Tuning a nanobody against a DUF982 protein

A lone tyrosine is the only aromatic residue in this helical site, sitting among methionines, leucines and an isoleucine, with several charged side chains nearby. The target is a DUF982 domain-containing protein from the Rhizobium/Agrobacterium group. Nothing here is measured: structures and binding effects alike are computed predictions.

Target sequence: MGRKLTRVYTVLVEGMSSGLAGHDLYRFVTQSCDVFSHKRLCRAAILAMSDPRTTDREALEGVYMIATDQRLRSAH

Starting nanobody: QVQLQESGGGLVQAGGSLRLSCVASGRSISDMANVWFRQAPGKERKFVAAILLENKVYAESVKGRFTISRDNAKNTVHLQMNSLKPEDTAVYYCHSDDPYSDAEYWGKGTQVTVSS

Backbone model:
Amino acid sequence: MGRKLTRVYTVLVEGMSSGLAGHDLYRFVTQSCDVFSHKRLCRAAILAMSDPRTTDREALEGVYMIATDQRLRSAH
Amino acid sequence: QVQLQESGGGLVQAGGSLRLSCVASGRSISDMANVWFRQAPGKERKFVAAILLENKVYAESVKGRFTISRDNAKNTVHLQMNSLKPEDTAVYYCHSDDPYSDAEYWGKGTQVTVSS
Repeated sequence: MGRKLTRVYTVLVEGMSSGLAGHDLYRFVTQSCDVFSHKRLCRAAILAMSDPRTTDREALEGVYMIATDQRLRSAH
Repeated sequence: QVQLQESGGGLVQAGGSLRLSCVASGRSISDMANVWFRQAPGKERKFVAAILLENKVYAESVKGRFTISRDNAKNTVHLQMNSLKPEDTAVYYCHSDDPYSDAEYWGKGTQVTVSS
């Protein structure tokens, strides 16, 4: 896992551990991580969903879908 | 450049099974994030399943019923759908996301209709 992806993953897990989900978790990552990109957020969400220690996979699905929608809009 | 073509959709009764295939042409998709989405009429596109390297993940609504897999020799991703329910009715799209560039690819979709 690259350094920037690891940073996004760490922030994503921190927000989820704080009980954030959906748009709140998305906003937390975008505001807390200056190296994020929507691609990195999507990849981080997939990796976090695959981790057997993850307890709230539905929160991650929500963030994944928000990030995917933003990528489609940004691809202009 | 990658082109994706889904197949295997159709009409099936509840409790039945379908196997979707997404065949890629151009270059190998084995190092990409390979994802199935679905979109029911009048609804937003939703995540179904993903494979990234050796990691497989599923939406909670399909866990235990659907299995994603990749056949690298055929450059193909599969979605085995068992115990189908009417709420699984949707157009199913495959998506591949290049890890090394901004390139991403979408298929045109295949219809799955589950009757009660």

Numbering runs sequentially along each chain, without an antibody scheme. The binder's framework initially covers that tyrosine, Y64, along with target M65, T68 and L72. CDR2 lies against target I46, L47, M49 and S50, while CDR3 reaches target K39 and R71. Each round modifies the working design, the best so far, and is judged against it.

The first round is V57Q in CDR2, where the valine rests against target M49 and S50. This likely makes the nanobody a looser binder. No reliable pose emerges, so the glutamine's contacts are unknown, but a polar amide may be a poor partner for the methionine.

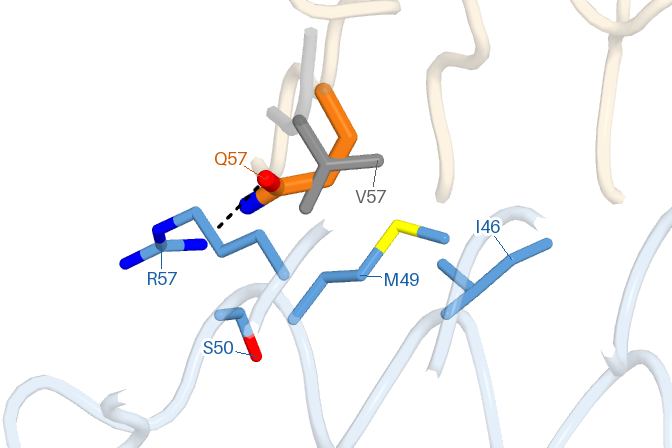
V57Q near target I46, M49, S50 and R57, with the old side chain gray, the new one orange and target residues blue. These views use one predicted model apiece and draw its polar contacts as dashes; a bond that most other predictions lack is treated as absent in the text.

Next comes E104F in CDR3, replacing a glutamate that forms a salt bridge with target R71. Introducing it is predicted to increase affinity. The phenylalanine lies against target R71 and L72, although framework contacts with target T68 and M65 slip. Arginine has a hydrocarbon stem, and covering that and the leucine may be worth more than the ion pair. E104F joins the working design.

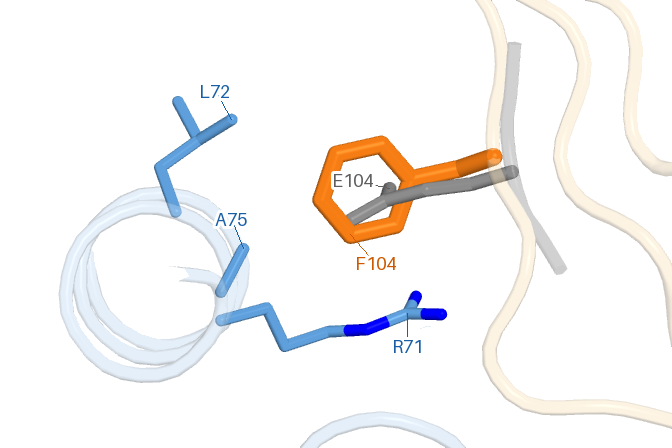
E104F with target R71, L72 and A75.

F104R swaps that ring, which contacts target R71 and L72, for arginine. The predicted verdict is impaired binding. The arginine keeps both neighbors and hydrogen-bonds to the backbone of target R71, but brings two positive charges together, which probably costs more than the bond repays. Binder D98 also loses its backbone bond to target K39.

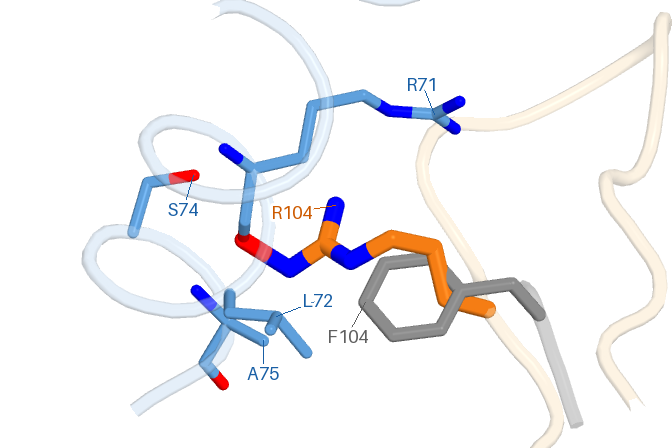
F104R with target R71, L72, S74 and A75.

V57I adds a carbon to the valine beside target M49 and S50. The binder is likely neither tighter nor looser for it. Isoleucine keeps the same partners, consistent with a spot that accepts either branched hydrophobe. The working design retains valine.

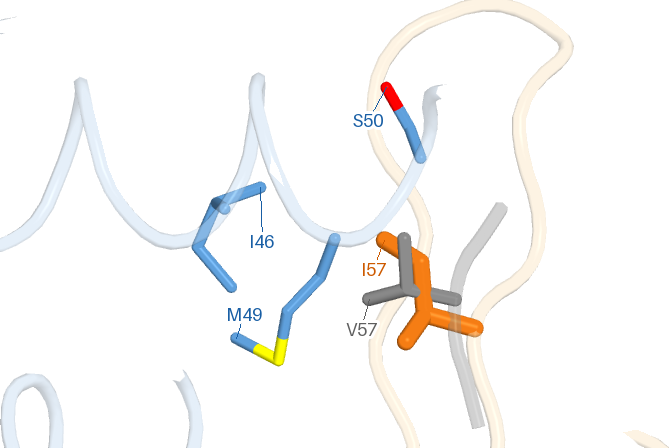
V57I with target I46, M49 and S50.

V35L and F104S come together, changing a CDR1 valine that grazes target Y64 and the ring against target R71 and L72. The pair is predicted to decrease affinity. The pose shifts, with the leucine meeting target Y64 and the serine hydrogen-bonding to target R71 but leaving L72. Lost nonpolar coverage is a plausible cause, though the two effects cannot be separated.

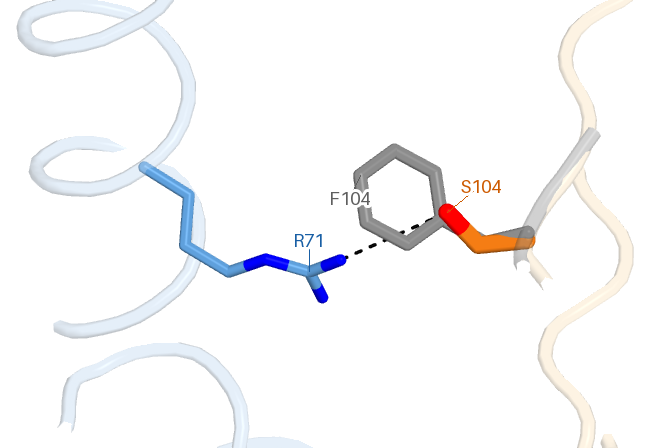
F104S with target R71, the old binder superimposed on the new pose.

F104V puts a smaller hydrophobe in place of the ring touching target R71 and L72. The computed verdict is essentially no change. Valine contacts only target R71, suggesting that nonpolar character matters more here than aromaticity or reaching the leucine. Phenylalanine stays.

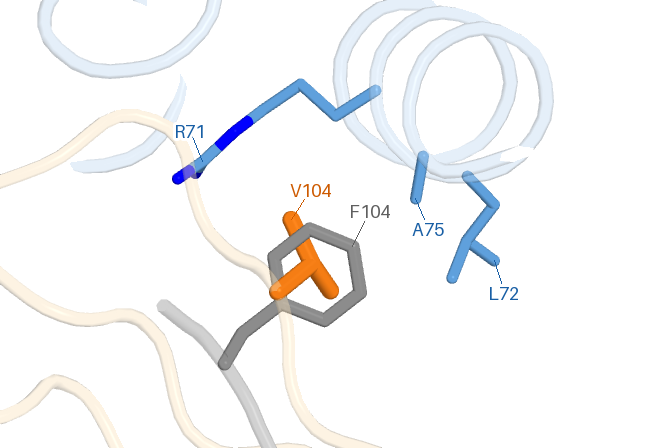
F104V with target R71, L72 and A75.

S101R alters a CDR3 serine that has a backbone hydrogen bond to target K39. It likely loosens binding. The arginine only brushes that lysine, and binder contacts with target Y64 and I46 drop away. A bulky positive side chain may keep the loop from settling beside another positive residue.

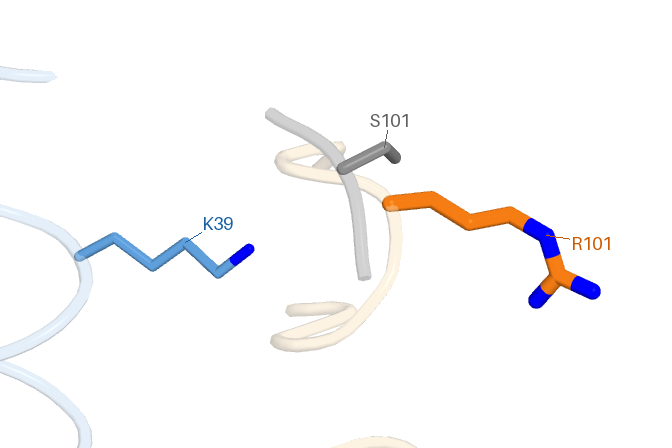
S101R with target K39.

L52K and N55D change two CDR2 residues: the leucine lies across target R43, I46 and L47, and the asparagine against target S50. Together they lower the predicted affinity. Neither replacement holds a lasting contact, and binder A50 leaves target I46. Lysine seems ill suited to hydrophobes flanked by an arginine, but the aspartate may contribute too.

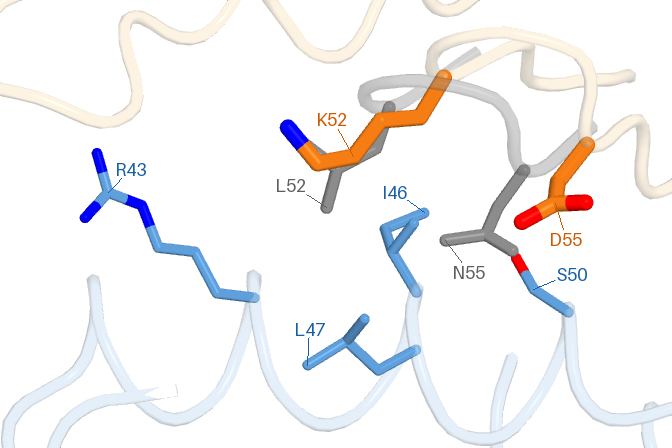
L52K and N55D with target R43, I46, L47 and S50.

L52S changes only the leucine spanning target R43, I46 and L47. With it, binding is expected to suffer. Serine scarcely reaches target I46, and binder A50 again loses that residue. The short side chain probably gives up the packing without supplying a replacement, even though binder D97 gains a salt bridge to target K39.

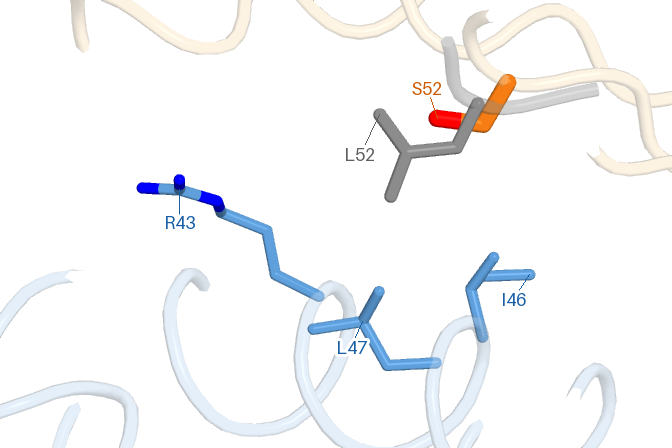
L52S with target R43, I46 and L47.

N55S and A59V modify the asparagine against target S50 and a CDR2 alanine that just reaches target E61. The result is likely a looser binder. The serine hydrogen-bonds to target S50 and the valine meets target M65, while binder A50 and P99 lose their holds on target I46 and K39. Those losses may outweigh the gains, but neither mutation can be singled out.

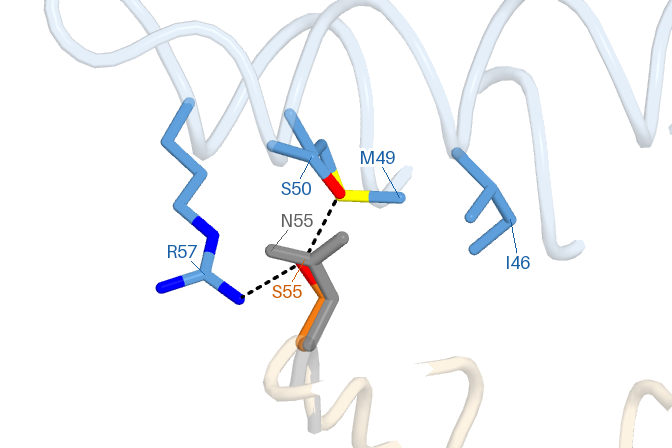
N55S with target I46, M49, S50 and R57, the old binder superimposed on the new pose.

Y58L replaces a CDR2 tyrosine in only glancing contact with target E61. Introducing it is predicted to increase affinity greatly. The leucine is just as peripheral, so its own contacts do not explain this. Binder F47 regains target M65 and binder N55 hydrogen-bonds to target S50, perhaps because CDR2 seats better. Y58L is carried forward.

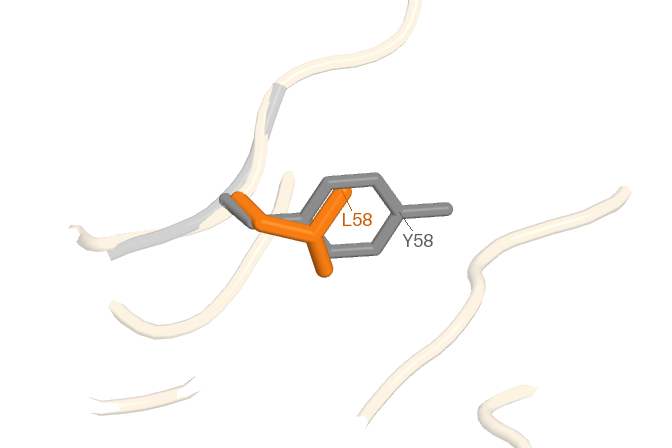
Y58L, with no target residue near enough to be drawn.

L52D puts an acid where leucine covers target R43, I46 and L47. The predicted verdict is about the same binding. Aspartate gives up the two hydrophobes but forms a salt bridge with target R43, apparently a compensation that serine and lysine could not offer. The working design keeps leucine.

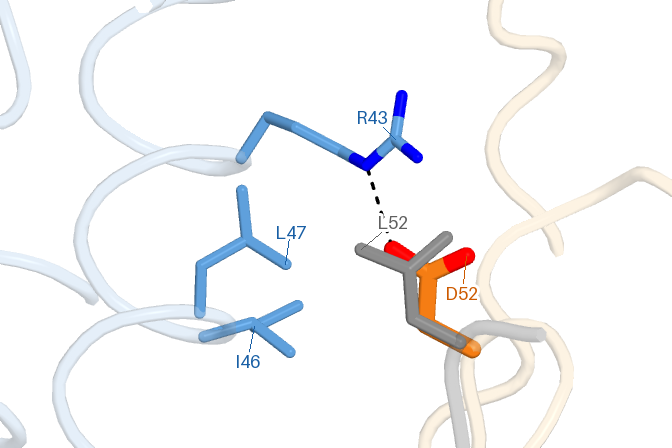
L52D with target R43, I46 and L47.

K56L and P99L replace a CDR2 lysine that skims target S50 and a CDR3 proline lightly touching target K39 and R43. The pair likely makes a tighter binder. Binder L56 has no persistent contact, while L99 makes a backbone hydrogen bond to target R43. Binder V35 and W106 also settle against target Y64 and T68, respectively. Removing proline may let the loop fit better, but the credit cannot be divided. Both mutations are kept.

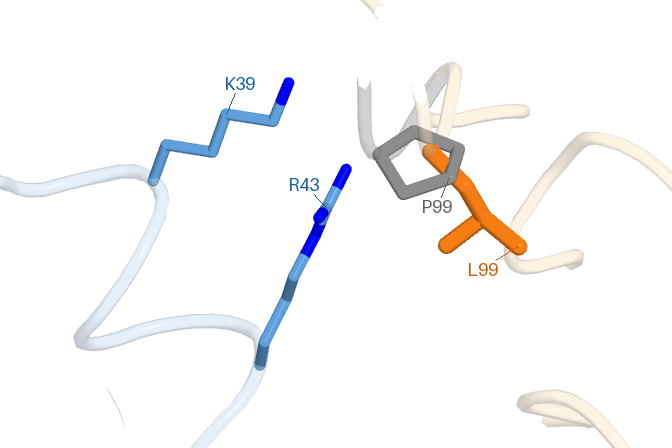
P99L with target K39 and R43.

N55F replaces the asparagine that touches and hydrogen-bonds to target S50. It leaves predicted affinity about unchanged. The ring lies against target L47 and S50, so extra nonpolar contact seems to balance the lost bond. Asparagine remains.

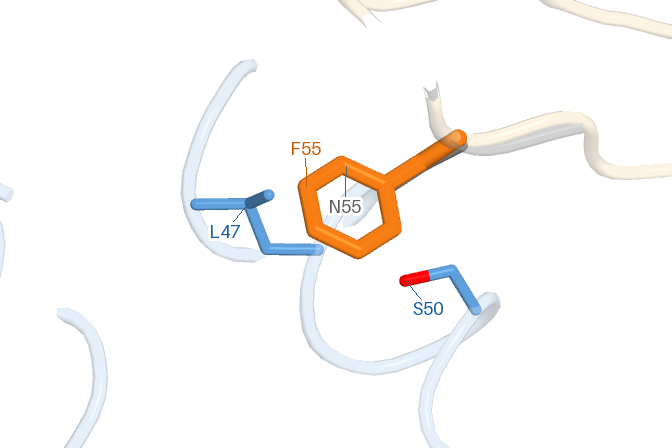
N55F with target L47 and S50.

A59L enlarges the alanine at the fringe of target E61. If it is introduced, the prediction is severely impaired binding. Leucine gains no real contact, while binder V35, R45 and E60 lose target Y64, M65 and R57, respectively. Extra bulk may disturb how this face seats, which would also fit the earlier pair containing A59V.

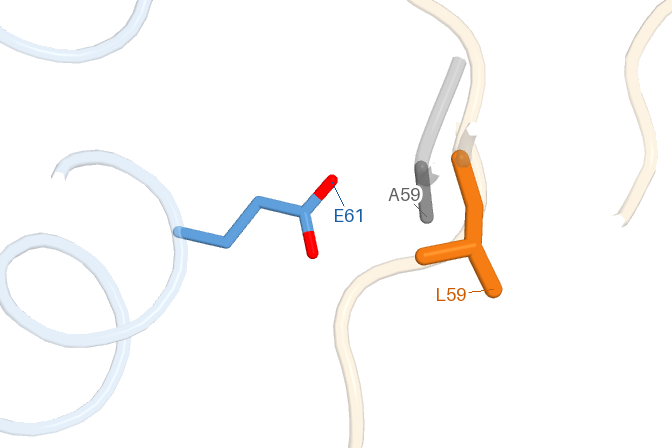
A59L with target E61.

D98E and A103H are both in CDR3, where the aspartate makes backbone hydrogen bonds to target K39 and R43 and the alanine has no regular partner. They likely leave the binder neither tighter nor looser. Glutamate preserves the bonds, as expected if the backbone does the work, and histidine stays unengaged. Neither is adopted.

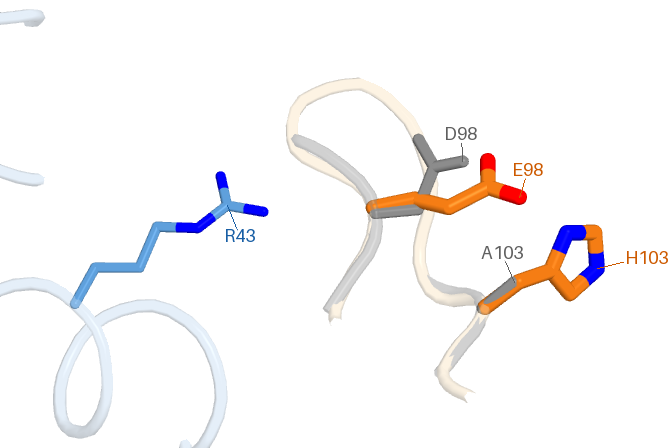
D98E and A103H with target R43.

L99E changes the leucine with a backbone bond to target R43. It is predicted to decrease affinity sharply. The glutamate rests against that arginine, but the backbone bond now goes to target K39, and binder W106 loses target T68. No salt bridge forms despite the basic neighbors, so the charge may go uncompensated or unsettle the loop.

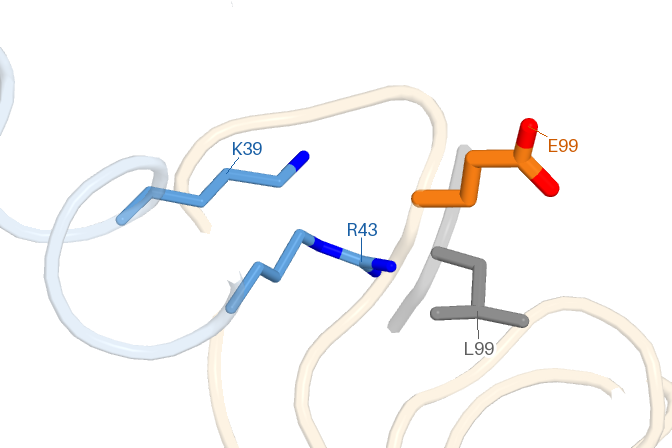
L99E with target K39 and R43.

F104H exchanges the ring against target R71 and L72 for a more polar one. The modelled verdict is weaker binding. Histidine touches only target R71, just as valine did without penalty, which points to polarity as the likely problem.

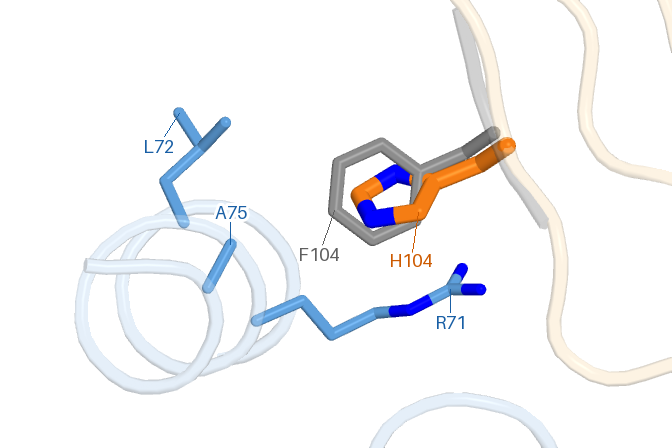
F104H with target R71, L72 and A75.

The best design overall carries K56L, Y58L, P99L and E104F. It is predicted to bind far better than the start, with a confidently modelled interface.

Final nanobody: QVQLQESGGGLVQAGGSLRLSCVASGRSISDMANVWFRQAPGKERKFVAAILLENLVLAESVKGRFTISRDNAKNTVHLQMNSLKPEDTAVYYCHSDDLYSDAFYWGKGTQVTVSS

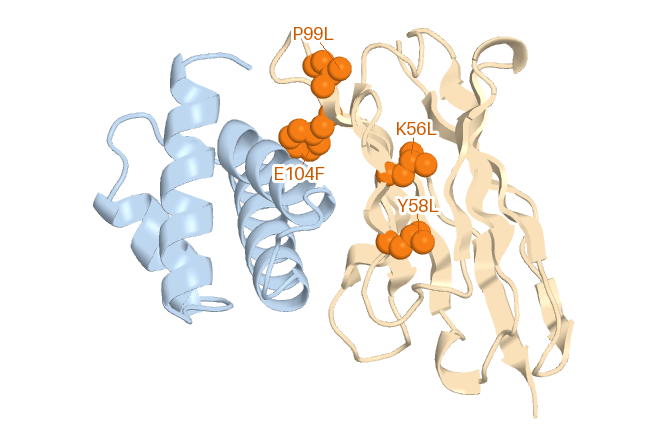
The final complex, target pale blue and binder pale orange, with side chains changed from the start shown as orange spheres.

So what does this target want? The predictions favor a nonpolar face, with binder V35, F37, F47 and W106 together covering target Y64, M65, T68 and L72. Beside target R71, which keeps its salt bridge to binder D97, position 104 does best with phenylalanine or valine, and less well with charged or polar residues. The CDR3 backbone at 98, 99 and 101 holds target K39 and R43, and the models argue against glutamate at 99 or arginine at 101.

In CDR2, the predictions favor valine or isoleucine at 57 against target M49, and a small alanine at 59. Position 52 needs either leucine over target I46 and L47 or aspartate paired with target R43, with serine best avoided. Position 55 accepts asparagine or phenylalanine beside target S50. Leucine is strongly preferred to tyrosine at 58 despite hardly meeting the target, so residues bordering the interface deserve attention too.